Reading side-chain swaps in a nanobody designed against CyaY

The target is the iron-sulfur cluster assembly protein CyaY from Serratia proteamaculans: MNDSEFHQLADQLMLNIEETLDDFDGDADIDYETNGGVMTLSFENGTKIVINRQEPLHQVWLATKTGGYHFNYRDGVWLCDRSDRAFYPLLSEAASAQAGEEVKFA

The starting binder is a nanobody (VHH): EVQLVESGGGLVQPGGSLRLSCAASGFRFKRNIAIHWVRRAPGKGEELVARFNLRDGSTYYADSVKGRFTISADISKNTAYLQMNSLRVEDTAVYYCARGRIRRRDGQDYYYIDHWGQGTLVTVSS

Backbone model:
């Protein structure tokens, strides 16, 4: 994967998260903001989720209340480099726990 | 189903006032939303009249309406308003309420409209 391919895939991942949150019709008020390639989700209970692009590594990093994860793009899916867990199910699990209701990314 | 329903239009004399309402259903007013009032006069294109940014409460007004129009929102009623004072004949138009999304990047807000109401006619005439 070259830098241009990584940039395009990471942009699409970030856009998909924004669109999902824009269309979220639940009760939770999840704020989000992007600064310098770092997206921060802020939850009503004061916790955050941080999604960060690691350009030199061609990775997307995810920090949740319960852990940190590093993802590589492989075979059309963002996979955790330690556990092979997929990005969107893991983000969904963390966001749902921190929001107190189901928030599903795919 | 996302819906925006405008009301409060009608016939008014120059110098008069009207208050437009935009009742939203199918979504809740949240910080990632901006409410827009856009007008379309006969033979003219669309003009963004006013915008209310729900993230921080900031407003935008077209130069043609500054000092005369005031946009507001009541989150508890899921409703936005446009108070129009000192109306002029050139304010005659169909007024549309529109929902926009807010994307904040590097400290700047970016807006794009994704739903429109059906519009309410305002006629300013002697």
């Amino acid at each position: 994967m070259n830098d241009s391919e990584f940039h395009q895939l990471a942009d699409q991942l970030m856009l998909n998260i924004e669109e999902t949150l824009d269309d979220f019709d639940g009760d939770a008020d999840i704020d989000y903001e992007t600064n310098g390639g770092v997206m921060t989700l802020s939850f009503e209970n004061g916790t955050k989720i941080v999604i960060n692009r690691q350009e030199p590594l061609h990775q997307v990093w995810l920090a949740t209340k319960t852990g940190g994860y590093h993802f590589n793009y492989r075979d059309g899916v963002w996979l955790c480099d330690r556990s092979d867990r997929a990005f969107y199910p893991l983000l969904s699990e963390a966001a749902s726990a921190q929001a107190g209701e189901e928030v599903k990314f795919a | 189903e996302v819906q925006l329903v405008e009301s409060g239009g009608g016939l008014v004399q120059p110098g008069g006032s009207l208050r437009l309402s935009c009742a939203a259903s199918g979504f809740r007013f949240k910080r990632n939303i901006a409410i827009h009032w856009v007008r379309r006069a006969p033979g003219k294109g669309e003009e963004l009249v006013a915008r209310f940014n729900l993230r921080d409460g900031s407003t935008y007004y077209a130069d043609s309406v500054k000092g005369r129009f005031t946009i507001s929102a009541d989150i508890s009623k899921n409703t936005a308003y446009l108070q129009m004072n000192s109306l002029r004949v050139e304010d005659t138009a169909v007024y549309y309420c529109a929902r926009g999304r807010i994307r904040r990047r590097d400290g700047q807000d970016y807006y794009y409209i994704d739903h429109w109401g059906q519009g309410t006619l305002v006629t300013v005439s002697s």

The site on CyaY is strongly acidic. It spans helix residues L15, E18, E19 and L21 to D23, loop residues F24, G26 and G36, and a strand from D31 to N35. Numbering runs sequentially along each chain and follows no antibody scheme. All structures and outcomes here are computed predictions, untested by experiment. Each mutant carries swaps in the template, the best nanobody so far, and is compared with it.

What does R55→F/R101→F/R105→Y/D106→N do? In CDR2, R55 forms salt bridges with target D31 and E33. In CDR3, R101 contacts target D22 and D23, R105 pairs with target E18, and D106 hydrogen-bonds to the target backbone at T34 and G36. The mutant scores level with the template and is set aside. F55 and F101 rest against target D31 and D22 respectively, Y105 hydrogen-bonds to target E18, and N106 adds a backbone bond to target N35. These contacts may offset the lost salt bridges.

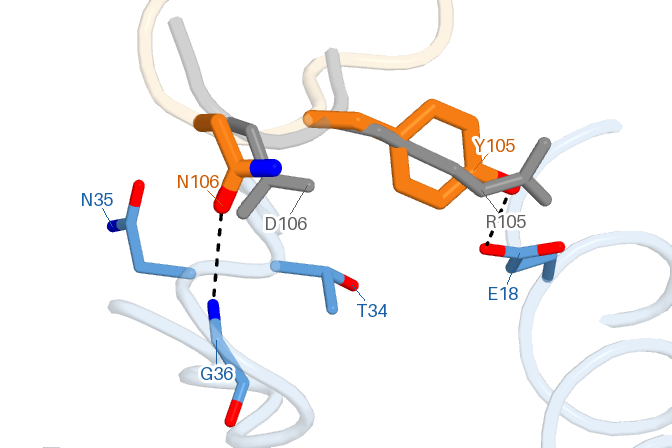
D106→N and R105→Y beside target E18, T34, N35 and G36, with old side chains gray, new ones orange and target residues blue. Here and below, any dashes link polar atoms that lie close in one sampled model; some don't hold up in repeat predictions, and the text doesn't count them.

How does K30→N/N53→D/R104→Y fare? K30 in CDR1 bonds to the target backbone at F24 and G26, N53 in CDR2 has no lasting contact, and R104 in CDR3 lies against target E33 and pairs backbones with T34. The mutant scores far below the template. It cannot be placed reliably on CyaY, so no single swap can be blamed, though losing positive charge and adding an acid plausibly suits this surface poorly.

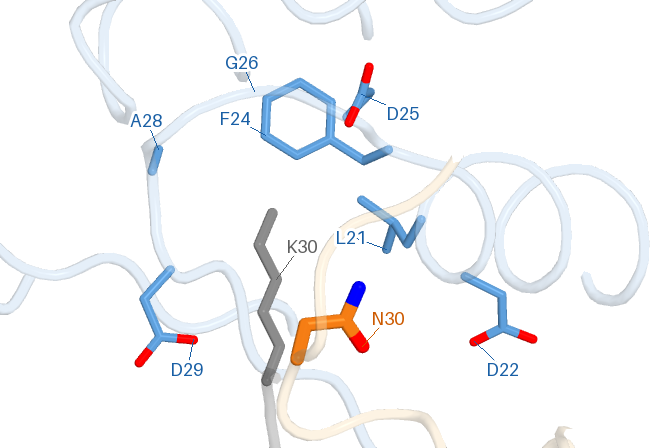
K30→N with nearby target residues, including F24, G26 and D29.

Does R55→Y alone matter, given the arginine's bridges to target D31 and E33? The modelled interaction is essentially unchanged. Y55 only grazes D31, but binder R31 and R104 pick up bridges to those two acids, which may compensate.

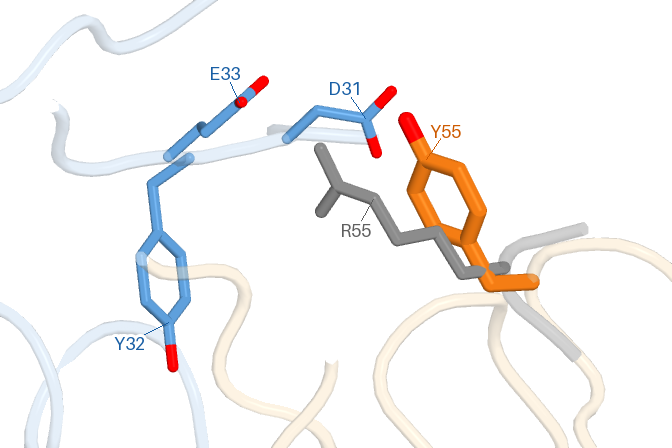
R55→Y beside target D31, Y32 and E33.

What about N53→S, at a position with no regular partner on CyaY? This is a poorer predicted binder. Serine finds no partner either, while binder R55 loses both salt bridges and K30 loses its bond to target G26. The asparagine may help position CDR2.

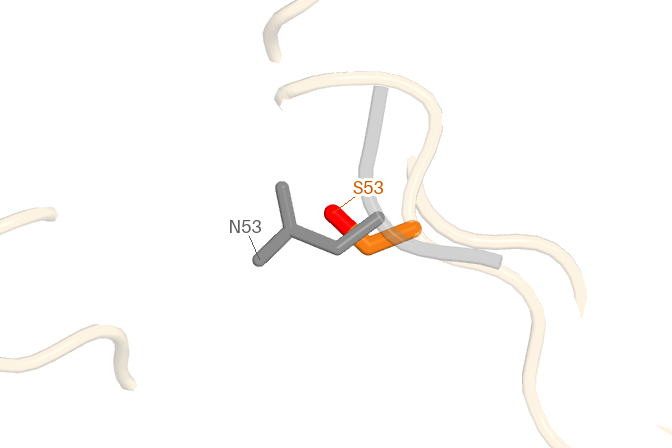
N53→S, with no target residue near enough to draw.

What follows when R105→Y alone removes the salt bridge to target E18? The mutant and template score about alike. Tyrosine hydrogen-bonds to E18 and leans on target T34, apparently a fair exchange for the charge pair.

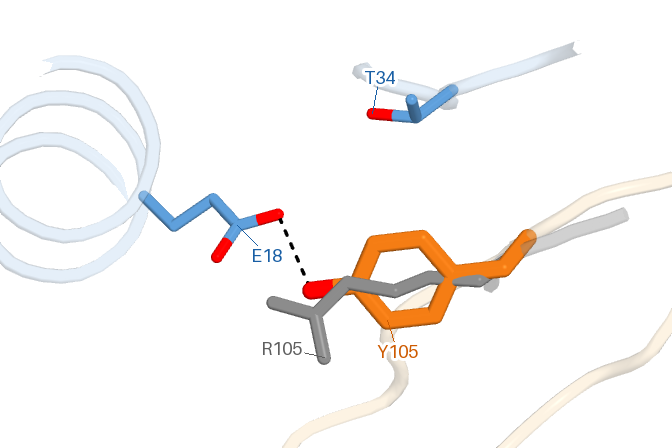
R105→Y beside target E18 and T34.

How does R55→Y/R101→F/R105→Y compare, replacing arginines that pair with target D31, E33, D23 and E18? It roughly ties in silico. Y55 brushes target D31, F101 sits against D22 and Y105 bonds to E18, while binder R31 and R104 take over the strand's acids. These three arginines seem replaceable by aromatic residues.

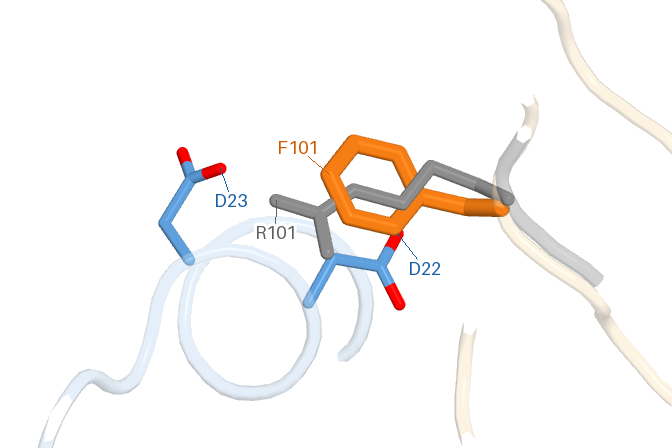
R101→F beside target D22 and D23.

What does R104→H do where arginine lies along target E33 and pairs backbones with T34? It scores about the same, and the template stays. The nanobody shifts, however, leaving H104 in faint contact with target D22 and Y32. Binder R28 gains a bridge to target E44 as binder R55 loses its bridges, so the tie may reflect a different fit.

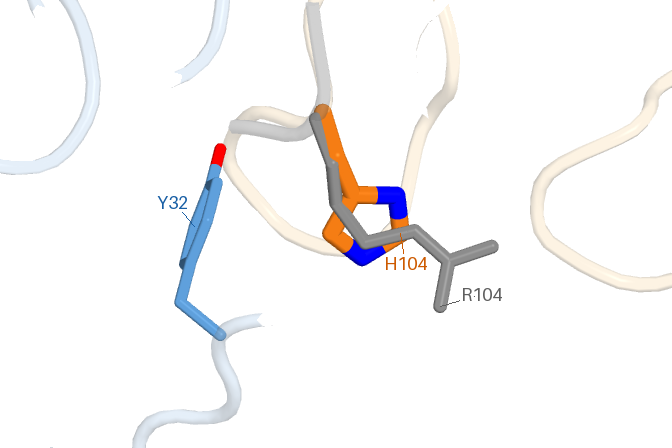
R104→H near target Y32, with the old binder overlaid on the new pose.

What comes of R28→H/K30→L/D106→H? R28 in CDR1 pairs with target D27, while K30 and D106 hold the target backbone at F24/G26 and T34/G36. The mutant underperforms by a wide margin in silico, with no dependable placement from which to read contacts. Both mutants that replace K30 fare this way, which suggests a role for the lysine without isolating it.

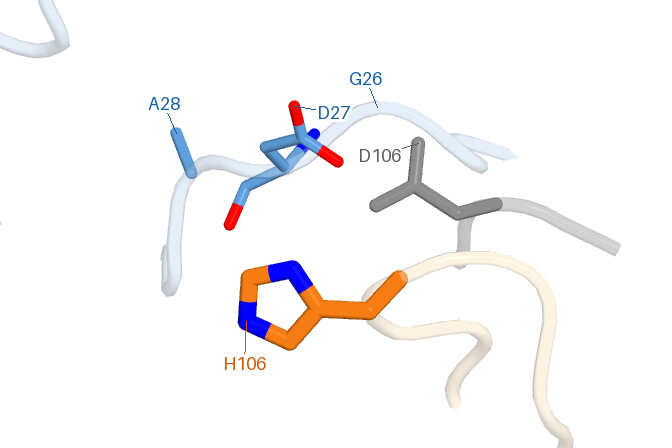
D106→H near target G26, D27 and A28, with the old binder overlaid on the new pose.

Where does R28→K/R101→F/D106→N/D109→S land? R28 and R101 bridge to target D27 and D23, D106 bonds to target T34 and G36, and D109 in CDR3 has no stable contact. It scores above the template and replaces it. K28 and S109 make no lasting contact, F101 rests on target D22, and N106 adds a backbone bond to target N35. Binder R104 gains bridges to target D31 and E33. Shedding acids near an acidic surface may help, but the swaps cannot be credited separately.

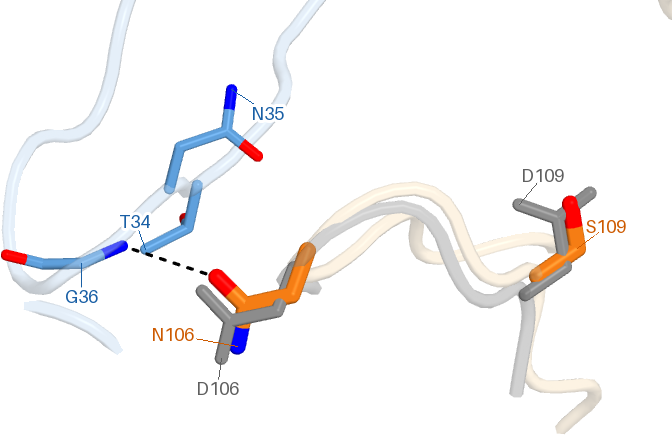
D106→N and D109→S with target T34, N35 and G36.

What is the effect of R104→Q, now that this arginine bridges to target D31 and E33 and bonds to the backbone of Y32 and T34? The modelled interaction gets weaker. Glutamine still lies against E33 and pairs backbones with T34, but loses the bridges and the Y32 bond. Charge probably matters here in this template, whereas histidine was tolerated in one that lacked those bridges.

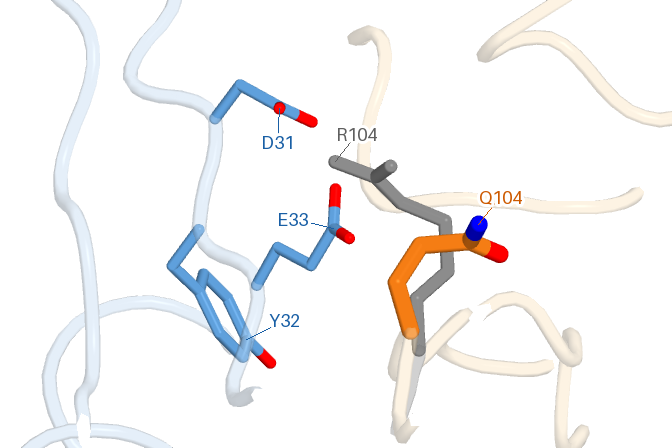
R104→Q beside target D31, Y32 and E33.

How does K28→H/N32→R/F101→R/R105→Y perform? K28 has no steady partner, N32 in CDR1 bonds to the backbone of target D22, F101 rests on that same residue, and R105 pairs with target E18. It is a far poorer predicted binder. Yet R32 reaches target L21, D29, I30 and Y32, R101 bridges to D22, Y105 bonds to E18 and H28 skims D25. Meanwhile binder K30 loses its bond to target F24, and R104 its bridge to target D31. The bulky R32 may disturb the fit, though it is never tested alone.

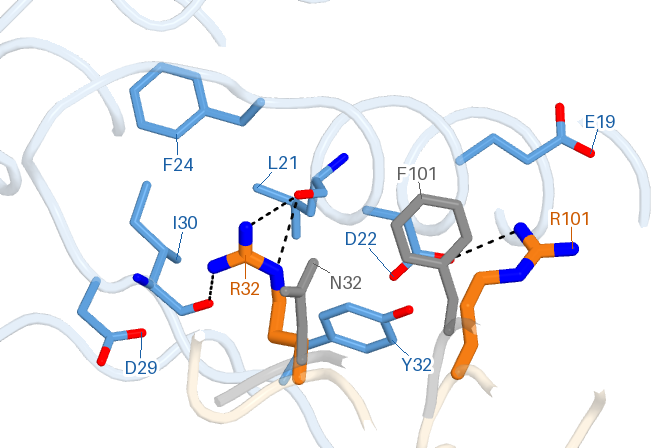
N32→R and F101→R amid target residues including L21, D22, D29 and Y32.

What happens with R55→Y/Y110→H/D114→S? R55 bridges to target D31, and the two CDR3 residues have no persistent contact. The mutant outperforms the template in silico, and all three swaps carry forward. Y55 only brushes D31, while H110 and S114 find no steady partners, so contacts do not explain the gain. Since R55→Y was neutral earlier, the CDR3 swaps may contribute, perhaps by removing another acid.

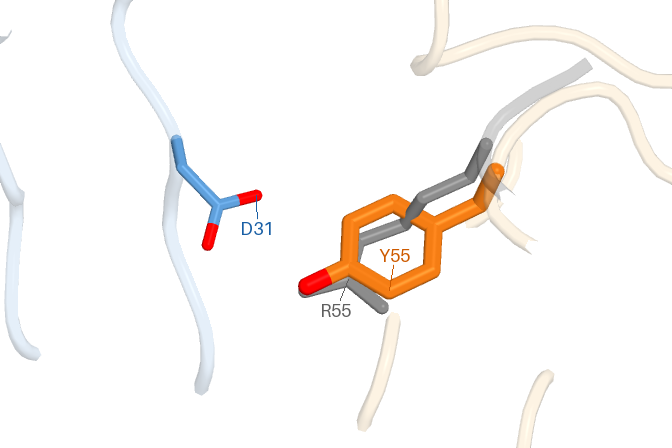
R55→Y beside target D31.

What does the reversal N106→D do, at a residue bonded to target T34, N35 and G36? The modelled interaction gets stronger, making this the template. Aspartate keeps the same bonds, leaving the cause unclear. The earlier D106→N may simply have ridden along with more useful swaps.

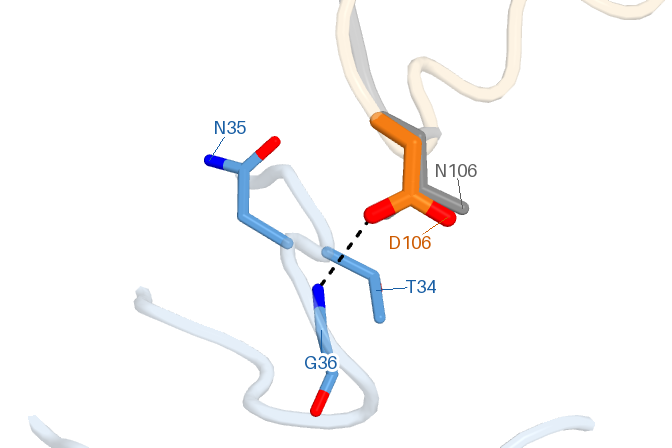
N106→D beside target T34, N35 and G36.

Does Y55→F register, when the tyrosine only skims target D31? The mutant is probably a poorer predicted binder and is not kept. Phenylalanine makes the same marginal contact. The hydroxyl may suit these polar surroundings, but no specific bond shows it.

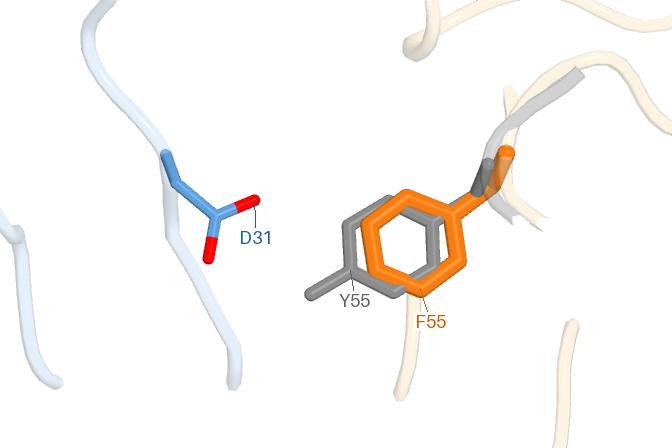
Y55→F beside target D31.

How about G107→T, where the CDR3 glycine lightly meets target N35? It scores below the template. Threonine makes only glancing contact with target E33 and N35. A branched side chain may restrict the loop just beside the backbone bonds of binder D106.

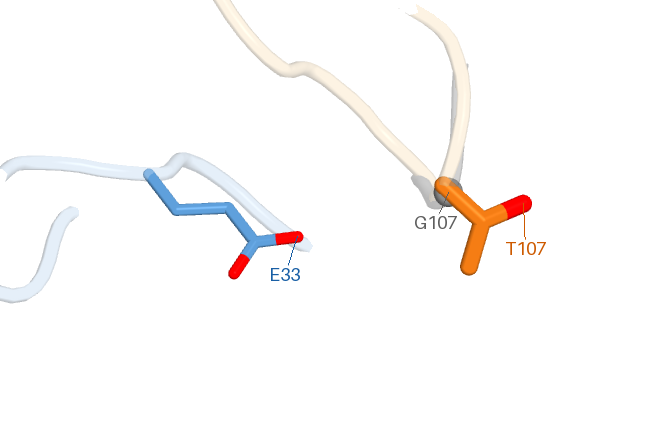
G107→T beside target E33.

The best design overall carries R28→K/R55→Y/R101→F/D109→S/Y110→H/D114→S. It is a far better predicted binder than the start, with an interface modelled at moderate confidence. Its sequence is: EVQLVESGGGLVQPGGSLRLSCAASGFKFKRNIAIHWVRRAPGKGEELVARFNLYDGSTYYADSVKGRFTISADISKNTAYLQMNSLRVEDTAVYYCARGFIRRRDGQSHYYISHWGQGTLVTVSS

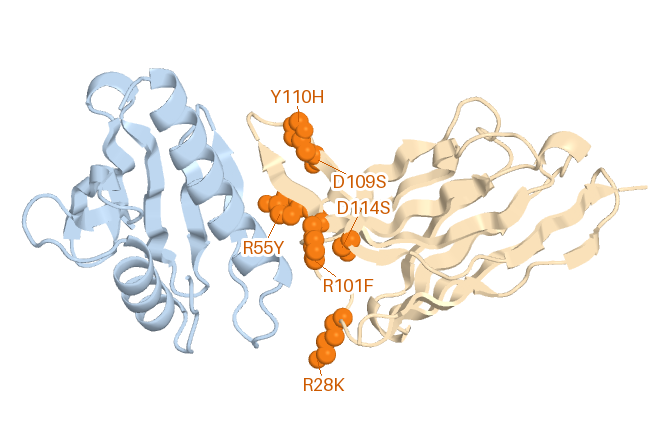
The final complex, with CyaY pale blue, the nanobody pale orange and side chains that differ from the start as orange spheres.

Against this target, the predictions favor a CDR3 that combines positive charge with backbone pairing. Binder R103, R104 and R105 bridge to target D22, D31/E33 and E18 respectively, although tyrosine is tolerated at 105. Binder R104 and D106 pair with the backbone of target T34, with aspartate preferred over asparagine at 106 and glycine over threonine at 107. Binder F101 covers target D22, while K30 and N32 hold the target backbone at F24 and D22.

Around that core, the predictions favor keeping binder N53, probably tyrosine over phenylalanine at 55, and possibly neutral residues in place of the idle acids at 109 and 114. They argue against glutamine at 104 and, on the evidence of combined swaps only, against replacing K30 or putting a long arginine at 32.